Researcher: The target is an FAD-binding domain-containing protein from Bacteroidota, possibly a single domain of it.

Target sequence: MKKIVIAGGGIAGLATARILQNQGYDIKLIEKQPEWQISGTGLYLPSNGVVALDKIGLATTAREKGFIIDYRNIKNAKGEAILDLDLEKIWGREKPCLGIKRNVLHDILIDGLNTIDISFNTTIKSLKANPNSVAIELSNGSKEECDLVIGADGLYSKTRNLILGDIPLRKVTAQVCRFIIKKPRDINSWTLFISTVGQFLIIPIDKDSAYCYVNRKTKGFKTFDKKQYMEPFKKFASPVPEILNDWNPNDAYWNDLEELPKLPIMGSGRVVLIGDAAHGMPPFMAQGGALALEDAVVLSGLLKNEDWSTMAYTFSKNRSNRIDWTRARNQKREKLSKLPYWIAKLGLKKVGEKNWTEDYRPLAETPNW

Starting minibinder, 73 residues: MIKEILKKELFSFFYYLDFKGLKEIEKVGDFSLYKYKDFYFAFNKNGEIIYVYFNRSEEDFLDLMVELLKRRK

Predicted structure:
């Protein structure tokens, strides 16, 4: 029986464990934290991520617990429509885009794990490749040999560091605030307010809740004042002021955005990196979760039919075109996000739908799984 | 030909690559083997990166590549 160690209990690692648990492998999942993390954020899952969930057998459950997203509604600060994008035009109607609480998706994945050895408070301390296996030392002192290591340990992956060295992340000049609130009655799809001060995004994630993602065009706001950050948005059209009347800034998630440069290979031999560990990027294309789910499905298929001694190469060759496309379009959108408001508004009105369609059309195609 | 492929594939990984520091070690079957700083790279005949090894001995890398060649036969 071949043994697989999965490092990381996030969406990528859990999805992979969920697929592999019934395929005749001895699977150990390790998680750095002492327990499963409870997230106070949401997730917008484009249609290709829902397709991957369907391959895992979880699309129906996720759809029942989430919110179907049919449109992108882009408005100015006064609430006047700039562009309404019909997502069916790109993705079709079979697997619509989904808003969902991140912890709900996490729980759906956990609930079906039956045959997995799970170790909390545990990381990989060292890795050594042998001709036919991987020798690992865990942070708890355990020494093990396995047939494959899957690094699903996020943007700051220890697994990646051990096999590829310290790779500096590219810092994106954006400070973001993310939180969950009671869903406003009039918000029924992905809704973005744009202005000279920044962007306020509201995504329904179930019938009662919405996920807010806020960024500012900041030039000297490195020392962050939480109250002052949101003041300009209080003048926006409904429901933004009402949201900000009820929110708690101490419950919000505050972070800078960072991007992992393209790796020469997503792993090394019997050590495979997936999700953010392999290709973490800012959410301008909203593809982080979707690509992580696709990685899990693709890798599970490759493990059935391909040589494990070169699995990192085989996985990388399968995935690189799609990930490279997404990275390039993500970087394009990052540059566009820096444009002055008036130019951005005009561009959205004139060519917004065309540009959105061209960016996502290749991702609407089925991955090679 | 390998150096031009390496320039494209490795430039973004290292931000800039000093090709004077890139040294060919030897060829194992149809694998072309290179060293750059603490990294070892194995390329197939098509110029694709098959393996990247970090901070490991050259002997261990060569032994692994020989074993990989045997397994493909």
């Amino acid at each position: 029986m071949k043994k697989i160690v999965i490092a990381g209990g996030g969406i990528a690692g859990l999805a992979t464990a969920r697929i592999l648990q019934n395929q005749g492998y001895d699977i150990k999942l390790i998680e750095k934290q002492p327990e499963w993390q409870i997230s106070g954020t949401g997730l917008y899952l484009p249609s290709n991520g829902v397709v991957a969930l369907d391959k895992i057998g979880l699309a129906t459950t996720a759809r029942e617990k989430g919110f179907i997203i049919d449109y992108r509604n882009i408005k100015n600060a006064k609430g006047e429509a700039i562009l309404d994008l019909d997502l069916e035009k790109i993705w079709g109607r079979e697997k619509p885009c989904l808003g969902i609480k991140r912890n709900v998706l996490h729980d759906i994945l956990i609930d079906g794990l039956n045959t997995i050895d799970i170790s909390f408070n545990t990381t990989i301390k060292s890795l050594k490749a042998n001709p036919n296996s991987v020798a690992i030392e865990l942070s708890n002192g355990s020494k093990e040999e396995c047939d494959l290591v899957i690094g699903a340990d996020g943007l700051y992956s220890k697994t990646r560091n051990l096999i590829l060295g310290d790779i500096p992340l590219r810092k994106v000049t954006a400070q973001v605030c993310r939180f969950i609130i009671k869903k406003p009655r009039d918000i029924n799809s992905w809704t973005l307010f744009i202005s000279t001060v920044g962007q306020f995004l509201i995504i329904p994630i179930d019938k009662d809740s919405a996920y807010c993602y806020v960024n500012r065009k900041t030039k000297g706001f490195k020392t962050f004042d939480k109250k002052q950050y949101m003041e300009p948005f209080k003048k926006f059209a409904s429901p933004v002021p009402e949201i900000l009347n009820d929110w708690n800034p101490n419950d919000a998630y505050w972070n800078d955005l960072e991007e992992l440069p393209k790796l020469p290979i997503m792993g090394s031999g019997r050590v495979v990196l997936i999700g953010d560990a392999a290709h973490g990027m800012p959410p301008f294309m909203a593809q982080g979760g979707a690509l992580a789910l696709e990685d899990a499905v693709v890798l599970s298929g490759l493990l059935k039919n391909e040589d494990w001694s070169t699995m990192a190469y085989t996985f990388s060759k399968n995935r690189s075109n799609r990930i490279d496309w997404t990275r390039a379009r993500n970087q394009k959108r990052e540059k566009l996000s820096k444009l002055p408001y008036w130019i951005a508004k005009l561009g959205l009105k004139k060519v917004g739908e065309k540009n959105w369609t061209e960016d996502y059309r290749p991702l609407a195609e089925t991955p090679n799984w | 030909m390998i150096k031009e492929i390496l320039k494209k594939e490795l430039f973004s990984f290292f931000y800039y690559l000093d090709f004077k520091g890139l040294k060919e070690i030897e060829k194992v079957g149809d694998f072309s083997l290179y060293k750059y700083k603490d990294f070892y790279f194995a390329f197939n005949k098509n110029g694709e990166i098959i393996y990247v090894y970090f901070n490991r001995s050259e002997e261990d890398f060569l032994d692994l590549m020989v074993e990989l060649l045997k397994r493909r036969k």

Where is the site?

Modeller: It spans the target's strand and loop at Leu127 to Asn132, a helix end around Leu164, a loop from Pro261 to Arg270, and the stretch from Asp307 to Lys317. All structures and outcomes here are computed predictions, not measurements, and real binding may differ.

Researcher: Does p.Glu48Thr/p.Phe54Met in the binder favour or disfavour binding?

Modeller: It is predicted to disfavour binding strongly. Originally, the binder's loop residue Glu48 packs against and hydrogen-bonds to target Tyr313 and forms a salt bridge with Lys317, while Phe54, in its third strand, rests on target Leu164 and Gly165. The variant cannot be placed reliably. Losing the charge, the ring or both may be responsible.

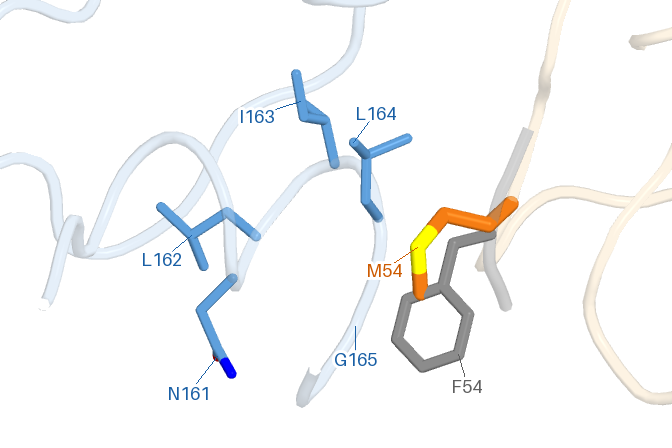
Binder substitution p.Phe54Met, with the old side chain gray, the new one orange and target residues Asn161 to Gly165 blue. In every panel, a dashed line is a polar contact in that particular model; the discussion ignores those that don't recur across predictions.

Researcher: After p.Ile49Thr/p.Arg71Gln, how well does the binder bind?

Modeller: Far less well, the prediction suggests. In the starting binder, loop residue Ile49 lies against target Pro264, and Arg71, in the second helix, hydrogen-bonds to target Asn132 and pairs with Asp307. No dependable arrangement emerges for the variant. Any relief from repulsion by target Arg270 apparently fails to offset the lost hydrophobic bulk or salt bridge.

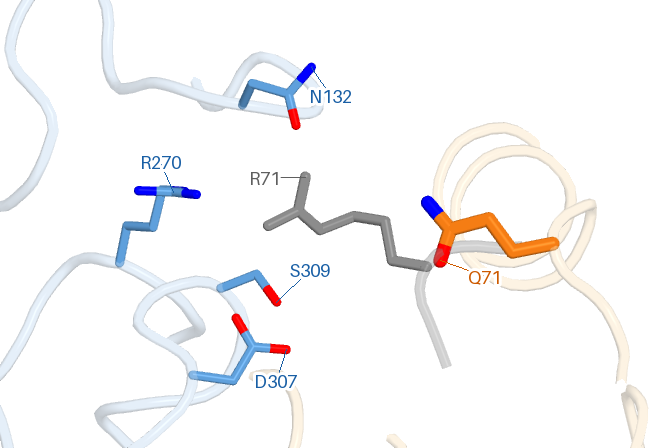
Substitution p.Arg71Gln, overlaid on the earlier pose, near target Asn132, Arg270 and Asp307.

Researcher: How should p.Val52Gln rank against the current lead, still the starting design?

Modeller: Below it in predicted binding. Binder Val52, in the third strand, sits against target Leu164, Pro264 and Ile265, with a backbone hydrogen bond to Ser268. Glutamine keeps these and adds hydrogen bonds to the target backbone at Ile265 and Gly267. Those may not repay the cost of stripping water from an amide in hydrophobic surroundings.

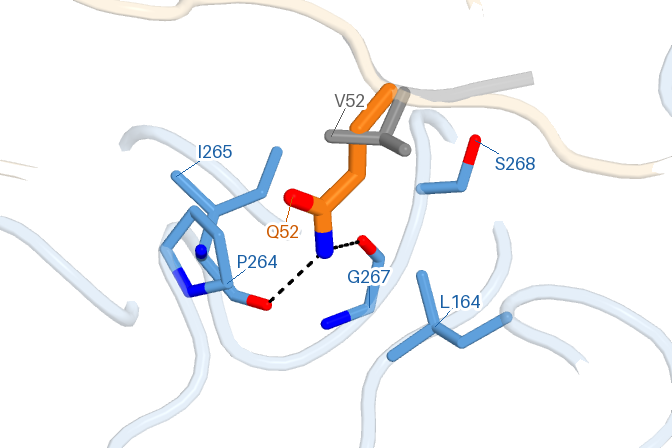
Substitution p.Val52Gln among target Leu164, Pro264, Ile265, Gly267 and Ser268.

Researcher: Does p.Leu68Phe improve complementarity at the interface?

Modeller: No, predicted binding worsens sharply. Leu68, in the binder's second helix, only grazes target Ser309 and Thr310. A larger, rigid ring may not fit there, although the variant's placement is too uncertain to show a clash.

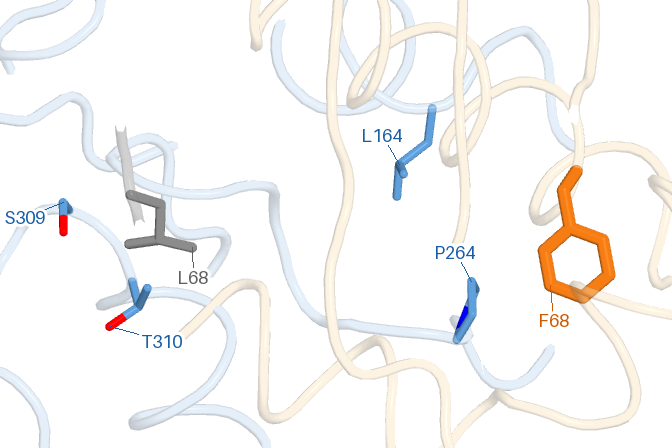
Substitution p.Leu68Phe, overlaid on the earlier pose, with target Ser309 and Thr310.

Researcher: Is p.Glu48Met/p.Arg72Lys favourable for binding?

Modeller: It is modelled as highly unfavourable, with no trustworthy bound arrangement. Methionine cannot reproduce the salt bridge from binder Glu48 to target Lys317. The binder's loop residue Arg72 has no lasting target contact, so position 48 is the likelier cause, though it is not isolated.

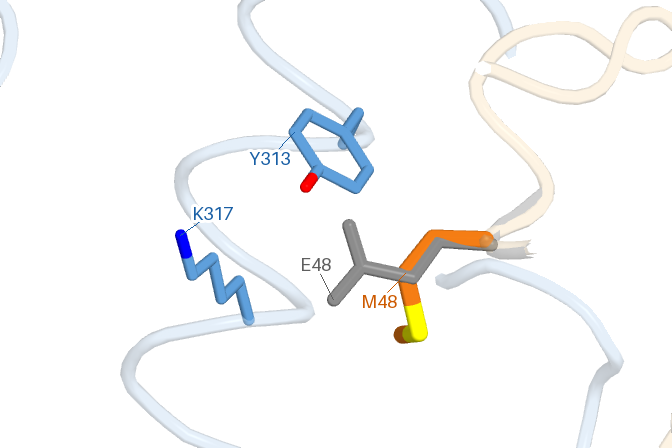
Substitution p.Glu48Met beside target Tyr313 and Lys317.

Researcher: How well does it bind with p.Glu9Lys/p.Glu48Tyr?

Modeller: It is expected to bind much less well, and its position on the target is unresolved. Glu9, in the binder's first helix, brushes target Lys262, so lysine there could be repelled. Tyrosine at 48 again removes the charge that pairs with target Lys317. Either could contribute.

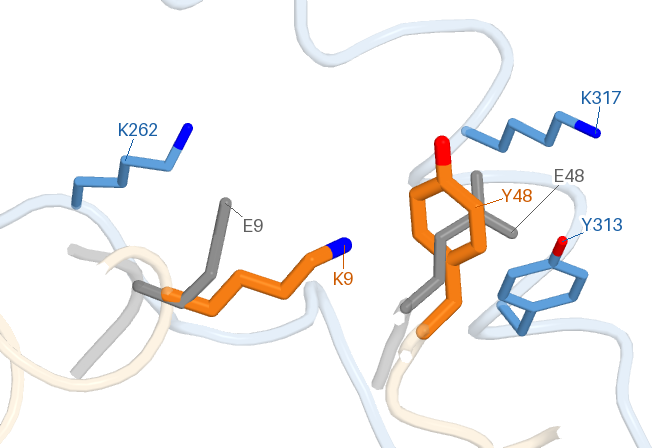
Substitutions p.Glu9Lys/p.Glu48Tyr with target Lys262, Tyr313 and Lys317.

Researcher: Where does p.Leu64Asn rank against the starting design?

Modeller: Above it in predicted binding, so it becomes the current lead. Like leucine, asparagine in the binder's second helix lies against target Pro131, but it also hydrogen-bonds to Asn130. A small amide seems to suit this polar edge. Elsewhere, binder Arg56 gains a hydrogen bond to target Asn130, and binder Arg71 meets target Ser309.

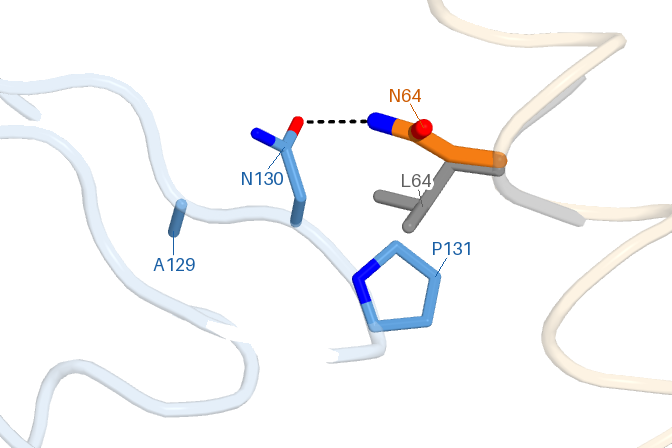
Substitution p.Leu64Asn beside target Ala129, Asn130 and Pro131.

Researcher: Does p.Tyr15Pro/p.Tyr53Gln give a better fit to the target?

Modeller: Yes, computed binding improves, and both substitutions carry forward. Direct contacts do not explain it. Binder loop position 15 has no stable contact either way, and third-strand position 53 gives up a faint touch on target Ala129 and Ser268.

Proline may reshape the loop, since binder Phe13, Phe14 and Tyr16 gain packing against target Lys262, Pro264 and Pro168, respectively. Meanwhile, binder Phe13 leaves target Ile167, binder Tyr51 loses its hydrogen bond to target Ser309, and binder Asp60 loses its salt bridge to target Lys128.

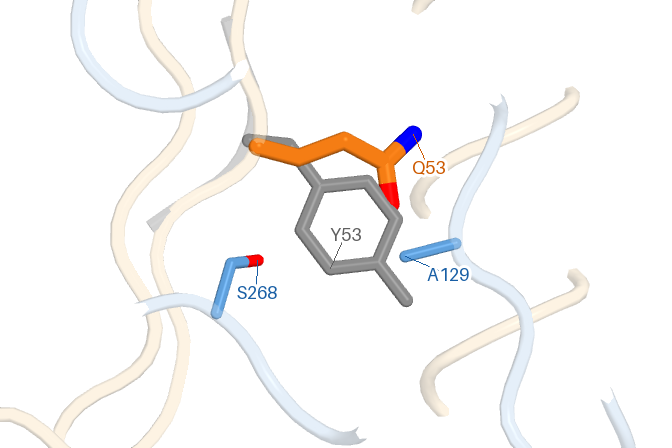
Substitution p.Tyr53Gln near target Ala129 and Ser268.

Researcher: Does p.Phe54Tyr favour or disfavour binding?

Modeller: Neither, by prediction, so the current lead stays. Both rings cover target Ile163, Leu164 and Gly165, and the added hydroxyl finds no target partner. Binder Phe13 regains target Ile167 but leaves Lys262 and Leu263, and binder Phe14 leaves target Pro264.

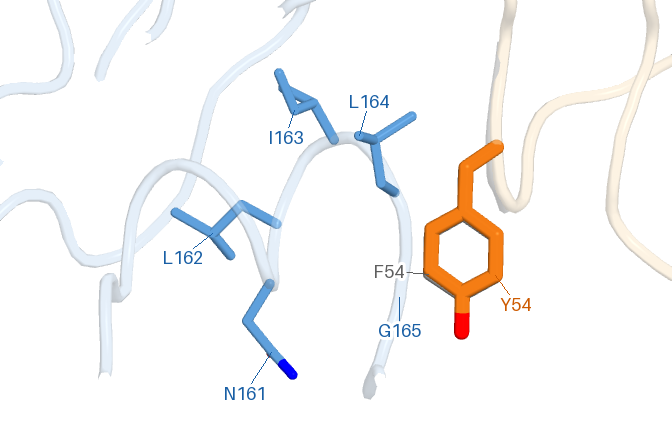
Substitution p.Phe54Tyr beside target Asn161 to Gly165.

Researcher: How does binding fare after p.Phe39Tyr/p.Arg56Tyr/p.Asp60Glu?

Modeller: It is predicted to be better, making this the current lead. In the binder's second strand, Tyr39 keeps the packing against target Leu164 and adds a hydrogen bond to its backbone. In the binder's loop, Tyr56 still lies along target Lys128 and bonds to the Ala129 backbone, losing arginine's bond to Asn130 but also its repelling positive charge. Glu60, in the second helix, reaches further than aspartate and restores the salt bridge to target Lys128.

Binder Gln53 and Asn64 also gain hydrogen bonds to the target's Ala129 backbone, while binder Tyr51 loses its own. Better charge matching plausibly helps, but no substitution can take sole credit.

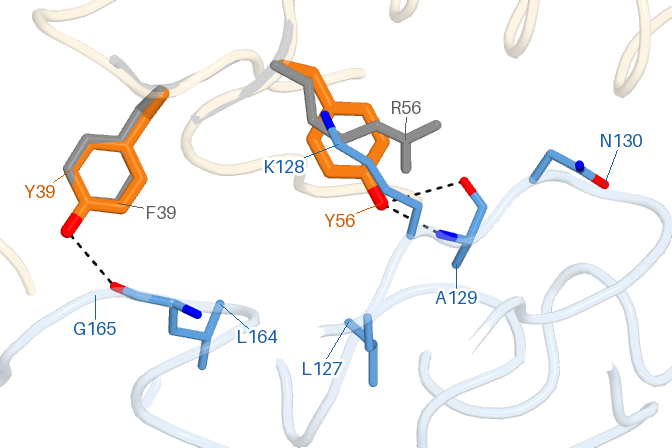
Substitutions p.Phe39Tyr/p.Arg56Tyr with target Lys128, Ala129, Asn130 and Leu164.

Researcher: How should p.Ser12Asp/p.Phe54Tyr rank against the current lead?

Modeller: Level with it in modelled binding, so neither substitution is kept. Position 12, in the binder's first helix, only skims target Pro261 and Lys262, and aspartate forms no salt bridge there. Binder Tyr54 adds contact with target Ile163, without evident benefit.

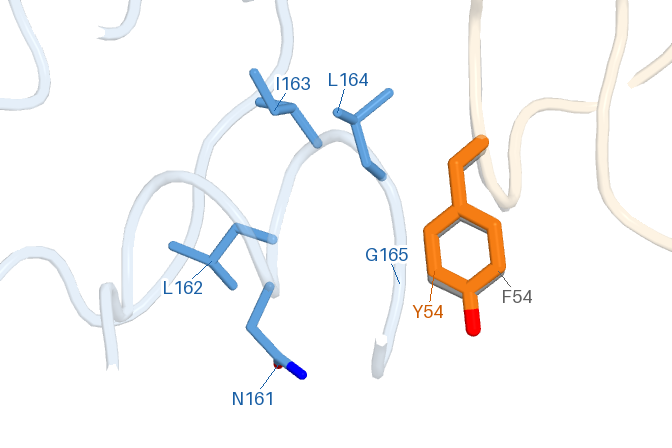
Substitution p.Phe54Tyr near target Ile163, Leu164 and Gly165.

Researcher: Does p.Val52Gln/p.Phe54Tyr/p.Met65Ala improve complementarity?

Modeller: No, predicted binding is about unchanged, and the current lead stands. Binder Gln52 again bonds to the backbone of target Ile265 and Gly267, and binder Tyr54 reaches target Ile163. Second-helix position 65 has no persistent contact before or after. Binder Leu68 gains target Ser309, while binder Asn64 loses its bond to target Ala129. These contacts do not establish why glutamine is tolerated here but not alone in the starting design.

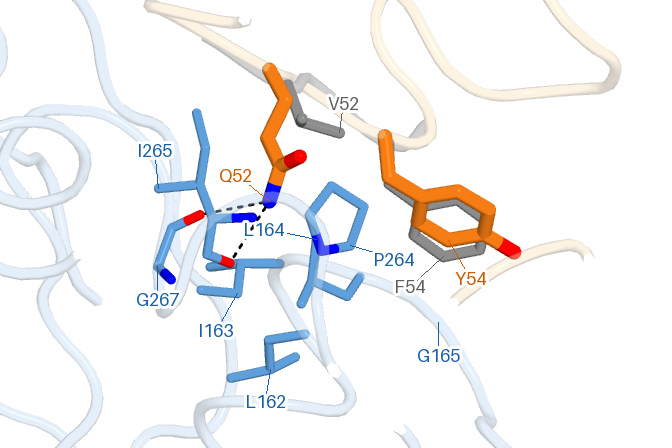
Substitutions p.Val52Gln/p.Phe54Tyr with target Ile163, Leu164, Ile265 and Gly267.

Researcher: Does p.Val52Leu/p.Gln53Met/p.Leu68Val help or hinder binding?

Modeller: It is expected to hinder binding. Binder Leu52 keeps valine's contacts, but Met53 loses glutamine's hydrogen bond to target Ala129, and the shorter Val68 retains target Thr310 while losing Pro131. Binder Asn64 also loses its bond to target Ala129, and binder Glu67 lets go of target Asn132. A looser hold on that stretch may explain the decline.

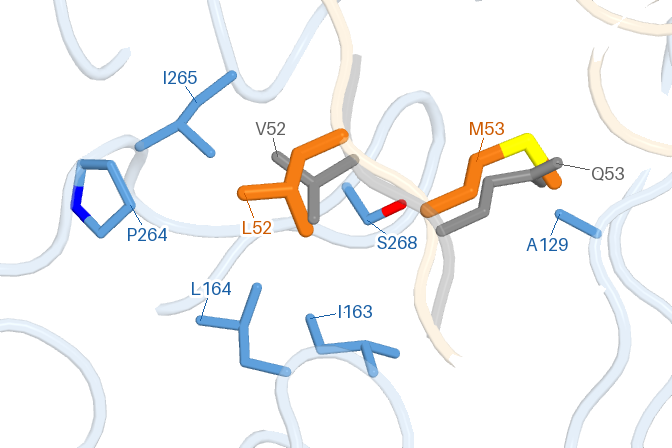
Substitutions p.Val52Leu/p.Gln53Met with target Ala129, Leu164, Ile265 and Ser268.

Researcher: Which design is best overall?

Modeller: The one carrying p.Tyr15Pro/p.Phe39Tyr/p.Tyr53Gln/p.Arg56Tyr/p.Asp60Glu/p.Leu64Asn. Its predicted binding is far better than the starting design's, and its interface is modelled with confidence.

Final sequence: MIKEILKKELFSFFPYLDFKGLKEIEKVGDFSLYKYKDYYFAFNKNGEIIYVQFNYSEEEFLDNMVELLKRRK

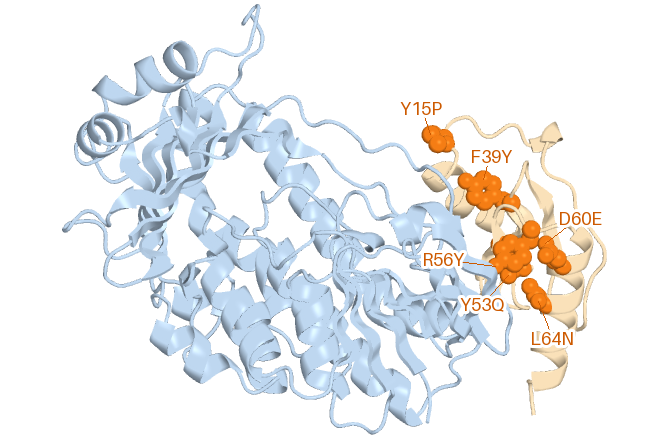
The final complex, with the target pale blue, the binder pale orange and side chains that differ from the start as orange spheres.

Researcher: What does this target want from a binder?

Modeller: The predictions favour a hydrophobic centre, with binder Phe13, Ile49, Val52 and a ring at 54 covering the target's Leu164, Pro264 and Ile265 patch. Binder Tyr39 both packs there and bonds to the backbone. Along target Lys128 to Asn132, they favour polar partners, most clearly Asn64, together with Gln53, an uncharged Tyr56 and an acidic Glu60.

They also favour keeping binder Glu48 opposite target Lys317 and binder Arg71 opposite target Asp307, although that evidence comes from combined substitutions, as does the case for Ile49. Leucine appears to be the preferred size at 68, where phenylalanine is best avoided. Tyrosine at 54 offers no predicted gain, and glutamine at 52 is at best tolerated despite its extra hydrogen bonds.